Mutating a minibinder against a bacterial DUF4390 protein

The target was a bacterial DUF4390 domain-containing protein, possibly a single domain of it: MLLIFWALLVFPHTASADNAMVRDLMVTNNASHLLVYARVTNCFTKGIEAAILAGVPTTFTFILELFQERSGWLDKKLIRTTLRHTIKYDNVKKLFQVSADGEKEATAFPDFESAKRSMADLNGVPLVPLNALKKNAHYYVRSKVKLDKVRLPLHLEYLFFFASLWDFETDWHREGFAY

The starting minibinder was: EEEFSSSSSKRDARRFKRFLKRLKRKGYSLEFAKGSPFAFFSSKPLPEEARKRLFEFFRALGSNRKALRALLFLLQ

Co-folded model of the target and the binder:
């Protein structure tokens, strides 16, 4: 008993040695809105991958915020937006299904790597109308991502230990710009 | 030497440069924001496919921000 408990204290779960982080934050526009593209790296630990392959639905919550920098004053938050991406493996069809908030249908992927990329990417998320931005003002977009907890049946108590290895929440990643 | 394979980085940089020149020929003008090579605006909005391709190039080149900045300045 004590040796097992001691081994857990000495052996950190290095399958997640690298922390998940938001990277490659890109800001641009369409005809009407400011758009954000982003990628999360290192967000699929062996534990998370095993849970997905077992058919456990897994959800990432993306948080996006836009601030206006003000000289000599507090930054002004213009908007905070959250989005969720959910991945589920259909063991019968052998397909990974990835869905996002605001989409009626999941996109199916036959290969895990393509599904993981779709799960981890933000592809042109509208933040604010362009007319809400002042020319020559300074802004930044910041983003973080967290793993939502999955509700498991309580009779699967061994999965509580497994679930504790899944939790991640990235640091804020920001990209500043002048409009 | 670069932080990633020199030949792979140079191939990606050449592809990116060609892509930006193609956009310019089609009448798109990208205005890169002050303070970031990852923020840009276009008065003639890019098609969604072009924005996705730009993001893919930023993903491929993003670990070498110096090279990315140099490429973007050369195309202004």

All structures and changes in binding described here were predicted, not measured.

The binder with F41D was predicted to be a far weaker hit than the starting design. In a binder loop, F41 had packed against the target's N29, L34, F177 and Y179, whereas the mutant could not be placed with confidence. A short, charged aspartate is probably a poor occupant of such a greasy site.

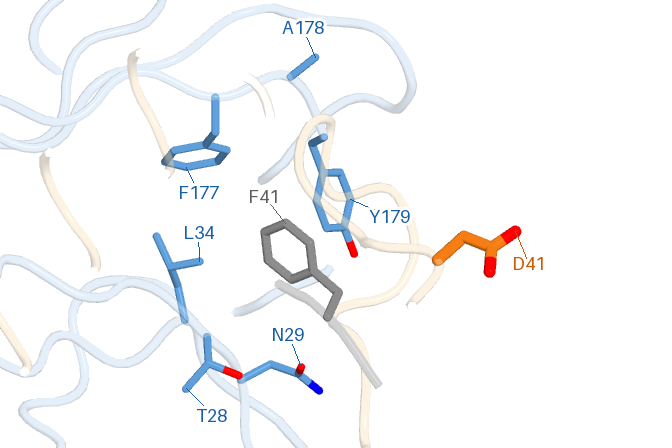
F41D laid onto the earlier pose near target L34, F177 and Y179, with the old side chain gray, the new one orange and target residues blue. Each close-up shows one of several predicted models, with close polar atoms joined by dashes; the text follows the consensus of the predictions, so the two can differ.

The binder bearing F40M/F41K was expected to engage the target far less tightly than the starting design. F40 had rested on the target's M26 and T28, with backbone hydrogen bonds to V27 and T28. No reliable pose emerged. Another charge at binder position 41 is a plausible cause, but the methionine may have contributed.

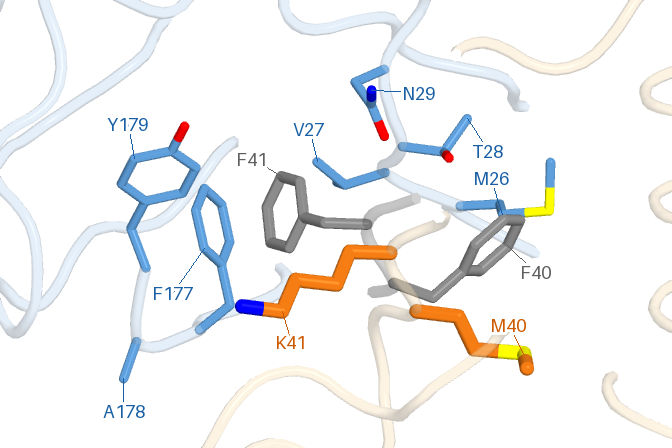
F40M/F41K laid onto the earlier pose near target M26, T28, F177 and Y179.

Mutant F40V behaved as an improved binder in the prediction and became the working design. Valine gave up the ring's packing on target M26 and T28 but kept the backbone bonds to V27 and T28. Meanwhile, binder F41 gained contact with target V27, and binder L54 with M26. Beta-branched valine favors an extended backbone, which may help this loop lie along the target's strand.

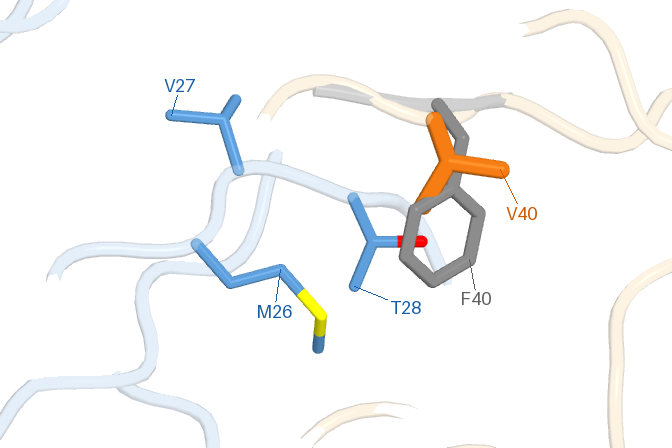
F40V beside target M26, V27 and T28.

With V40D/S42F, the binder was a far weaker predicted hit than the working design. V40 and the neighboring loop residue S42 had made backbone bonds along the target from V27 to N29, and the mutant had no trustworthy pose. Aspartate's poor strand preference or phenylalanine's bulk could have upset this pairing.

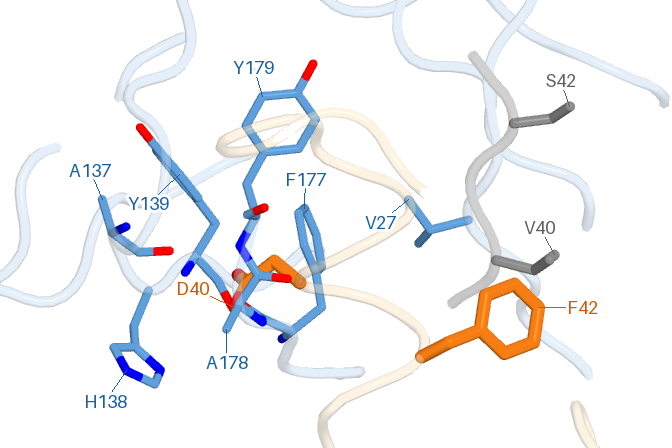
V40D/S42F laid onto the earlier pose, with target V27, Y139, F177 and Y179.

The binder bearing R51F was modelled to engage the target far less tightly than the working design. R51, in the binder's second helix, had lain against target L35 and Y37 and hydrogen bonded to Y37. The mutant's placement was uncertain. A rigid ring may not fit where a flexible arginine did.

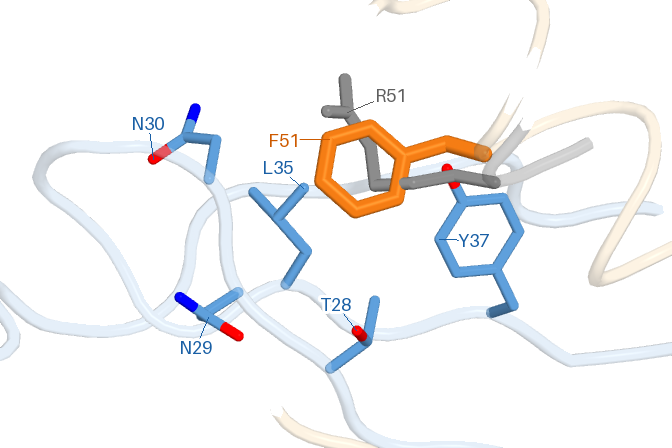
R51F near target L35 and Y37.

Mutant F38L/F58N behaved as a compromised binder in the model. In the loop, L38 kept the backbone bond to target V27 but lost the ring's packing on E175. In the second helix, N58 traded packing on target M26 for a hydrogen bond to the D24 backbone. That bond apparently did not repay the lost packing, though the cost cannot be divided between the mutations.

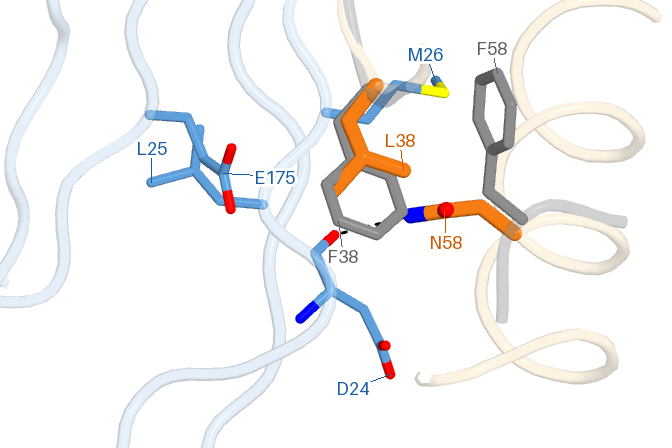
F38L/F58N with target D24, M26 and E175.

The F41Y binder was computed to be a far weaker hit than the working design. Tyrosine still touched target N29 and Y179 but lost V27, T28, L34 and F177, while binder R51 picked up T28. With only a hydroxyl added, the result suggests a snug site that, as with aspartate and lysine, does not welcome a polar group.

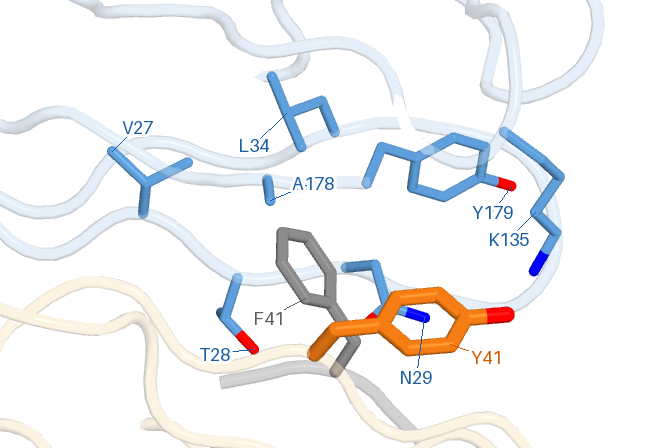
F41Y among target V27, N29, L34 and Y179.

The binder bearing V40G was predicted to hold the target far less tightly than the working design, and no dependable pose was found. Valine's steady contacts, with target V27 and T28, had been backbone bonds that glycine could also make in principle. Glycine's flexibility probably made the required shape harder to maintain.

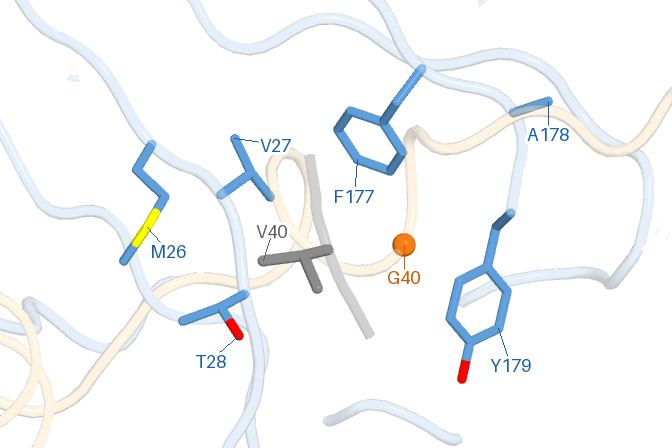
V40G laid onto the earlier pose beside target M26, V27 and T28.

Mutant V40Y/P45H behaved as a severely compromised binder in the prediction, with no convincing placement. It replaced both the strand-pairing valine and a loop proline that had packed on target N30 and A31. The starting design had accommodated a ring at position 40, so bulk alone is an incomplete explanation, and losing proline's rigidity may have mattered.

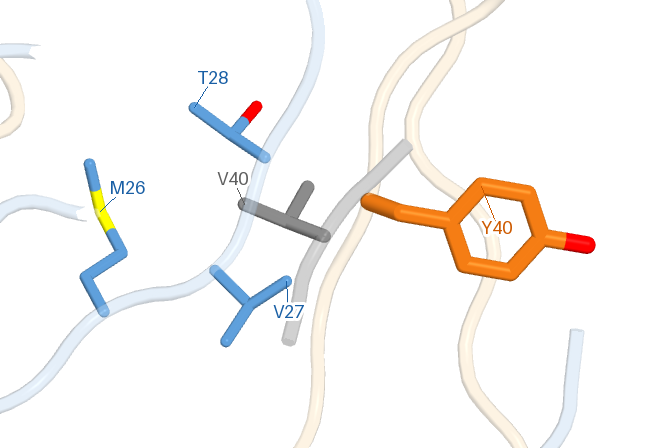
V40Y laid onto the earlier pose beside target M26, V27 and T28.

The binder with F38W/R51D was a weaker predicted hit than the working design. W38 kept its contacts with target V27 and E175 and spread onto D24, L25 and M26. D51 still touched target Y37 but lost the hydrogen bond to it and the packing on L35. Either mutation could be responsible, and the tryptophan's wider reach did not guarantee a gain.

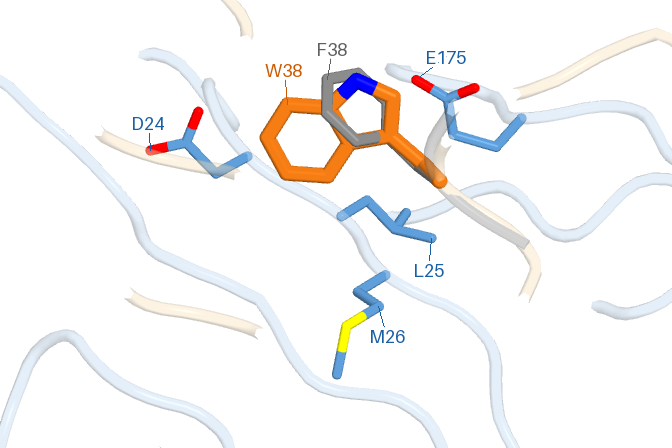
F38W with target D24, L25, M26 and E175.

The binder bearing L54A/R65L was expected to engage the target far less tightly than the working design. L54, in the second helix, had packed on target M26, and R65, in the third, had formed a salt bridge with target E175. The mutant could not be positioned reliably. Alanine has less reach and leucine has no charge, so both losses may have counted.

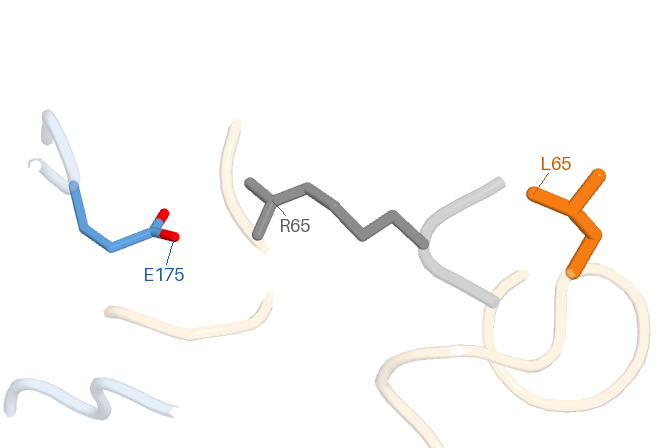
R65L laid onto the earlier pose near target E175.

Mutant V40L behaved as a compromised binder in the model. The backbone bonds to target V27 and T28 survived, but binder F41 lost its packing on V27. Like the original phenylalanine, leucine lacks a beta branch, supporting the idea that valine helps seat its neighbor.

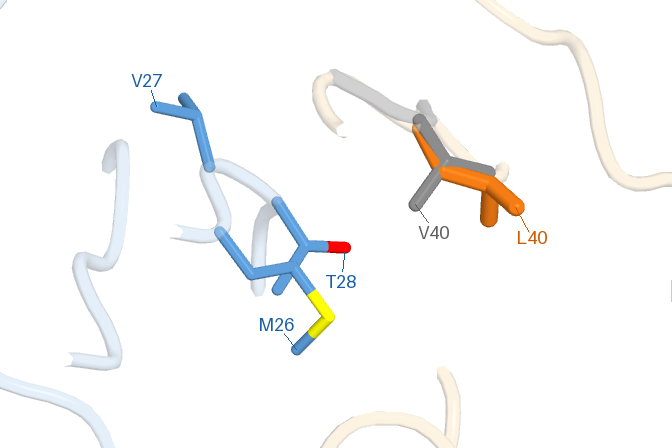
V40L beside target M26, V27 and T28.

The F55Y/S63Y binder was predicted to be a far weaker hit than the working design. F55, in the second helix, had covered target D24, M26, Y37 and A38, while S63, in a loop, only grazed target R23. No credible pose resulted, leaving it unclear whether the hydroxyl at 55 or the bulk at 63 was to blame.

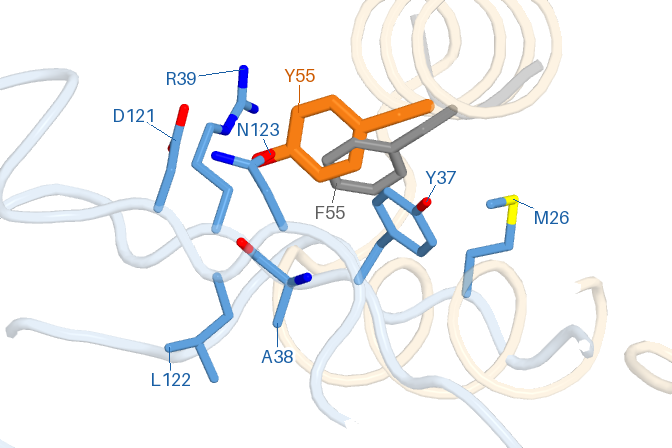
F55Y laid onto the earlier pose near target M26, Y37, R39 and D121.

The binder bearing E31R/F55W was predicted to engage the target more tightly than the working design, and took its place. Loop residue E31 had made no lasting target contact, whereas R31 hydrogen bonded to the backbone of target A178 and Y179. W55 kept the phenylalanine's contacts and added target L25 and R39. Binder R51 stopped packing on Y37, and binder R59 no longer had its charge close to that of target R39. Arginine's reach and tryptophan's broad face could both have helped, but neither was tested alone.

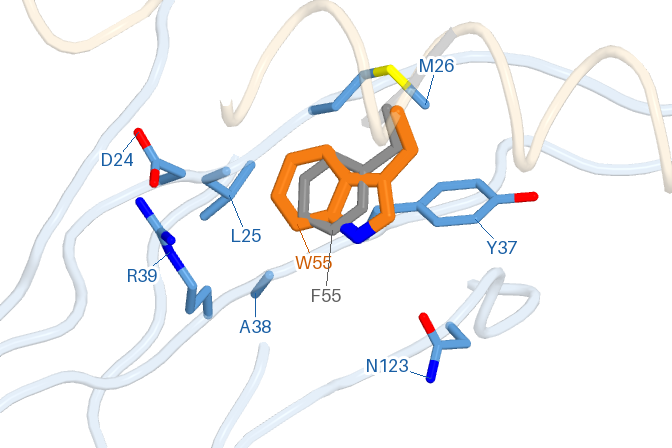
F55W against target D24, L25, M26, Y37, A38 and R39.

Mutant A39H/S42H behaved as a badly compromised binder in the model. A39 had packed on target F177, while H39 instead touched and hydrogen bonded to E175. H42 kept the backbone bond to target N29 and added a bond to T28, and binder W55 gained one to N123. However, binder F38 lost its backbone bond to V27, V40 its bond to T28, and F41 its packing on V27. Binder R65 also approached the like-charged target R23. The larger side chains seem to have pried the loop out of position.

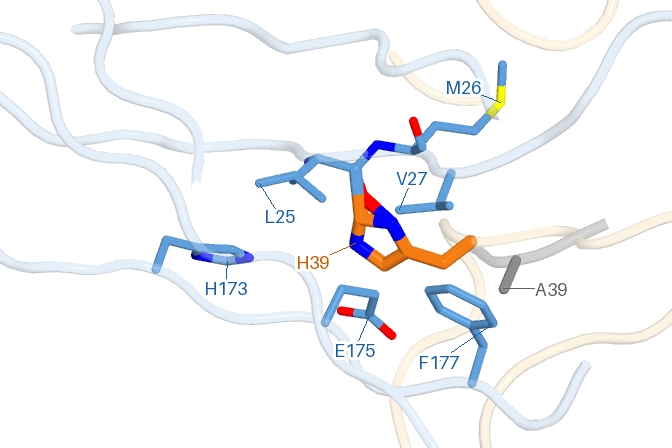
A39H near target V27, E175 and F177.

With A33W/R65N, the binder was a far weaker predicted hit than the working design. Loop residue A33 had only brushed target F177 and A178, and W33 packed on both as well as H138. But N65 lost the salt bridge to target E175, and binder R59 again neared the positive charge of target R39. Losing the bridge is a plausible cause, although both mutants that removed it also carried another mutation.

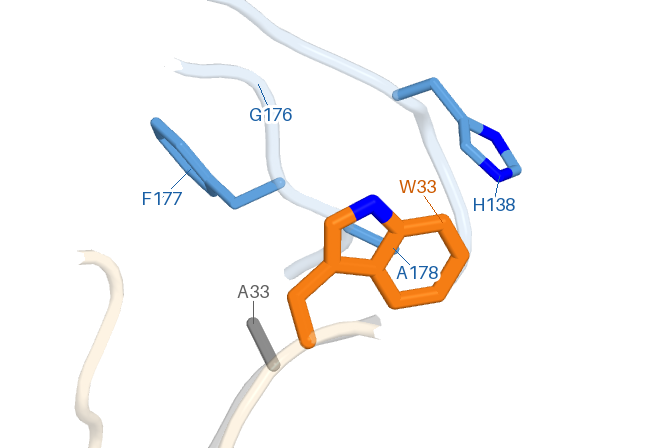
A33W against target H138, F177 and A178.

The binder bearing R51A was predicted to engage the target about as tightly as the working design, which was retained. A51 touched target Y37, giving up the hydrogen bond to it and the packing on L35. Binder W55 swapped packing on D24 for a bond to its backbone and reached D121, while binder R59 came close to the like-charged R39. Arginine thus seemed dispensable here, suggesting that R51F had suffered more from the ring than from the missing bond.

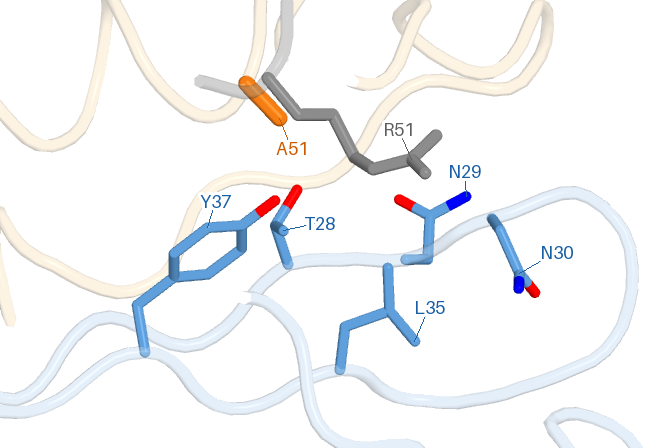
R51A near target L35 and Y37.

The best design overall carried E31R/F40V/F55W and was predicted to bind far better than the starting design, with a confidently modelled interface: EEEFSSSSSKRDARRFKRFLKRLKRKGYSLRFAKGSPFAVFSSKPLPEEARKRLWEFFRALGSNRKALRALLFLLQ

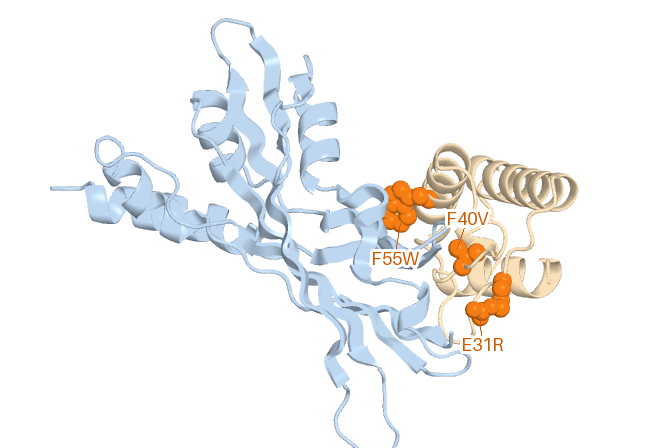
The final complex, with the target pale blue, the binder pale orange and side chains that differ from the start as orange spheres.

The predictions favor a binder loop that pairs its backbone with target V27 to N29 through positions 38, 40 and 42. Valine was the best residue tried at 40, and phenylalanine at 41 filled the hydrophobic site around target L34, F177 and Y179. They also favor nonpolar cover of target M26 by binder L54, W55 and F58, with arginines at 31, 59 and 65 meeting the target's A178 and Y179 backbone, D121 and E175, respectively. Support for those helix residues and arginines comes only from paired mutations or modelled contacts.

The predictions argue against charge or a hydroxyl at binder position 41, glycine or leucine at 40, and phenylalanine at 51, where arginine or alanine served. Less certainly, they favor keeping 39 and 42 small, since extra contacts were no substitute for a well-seated loop.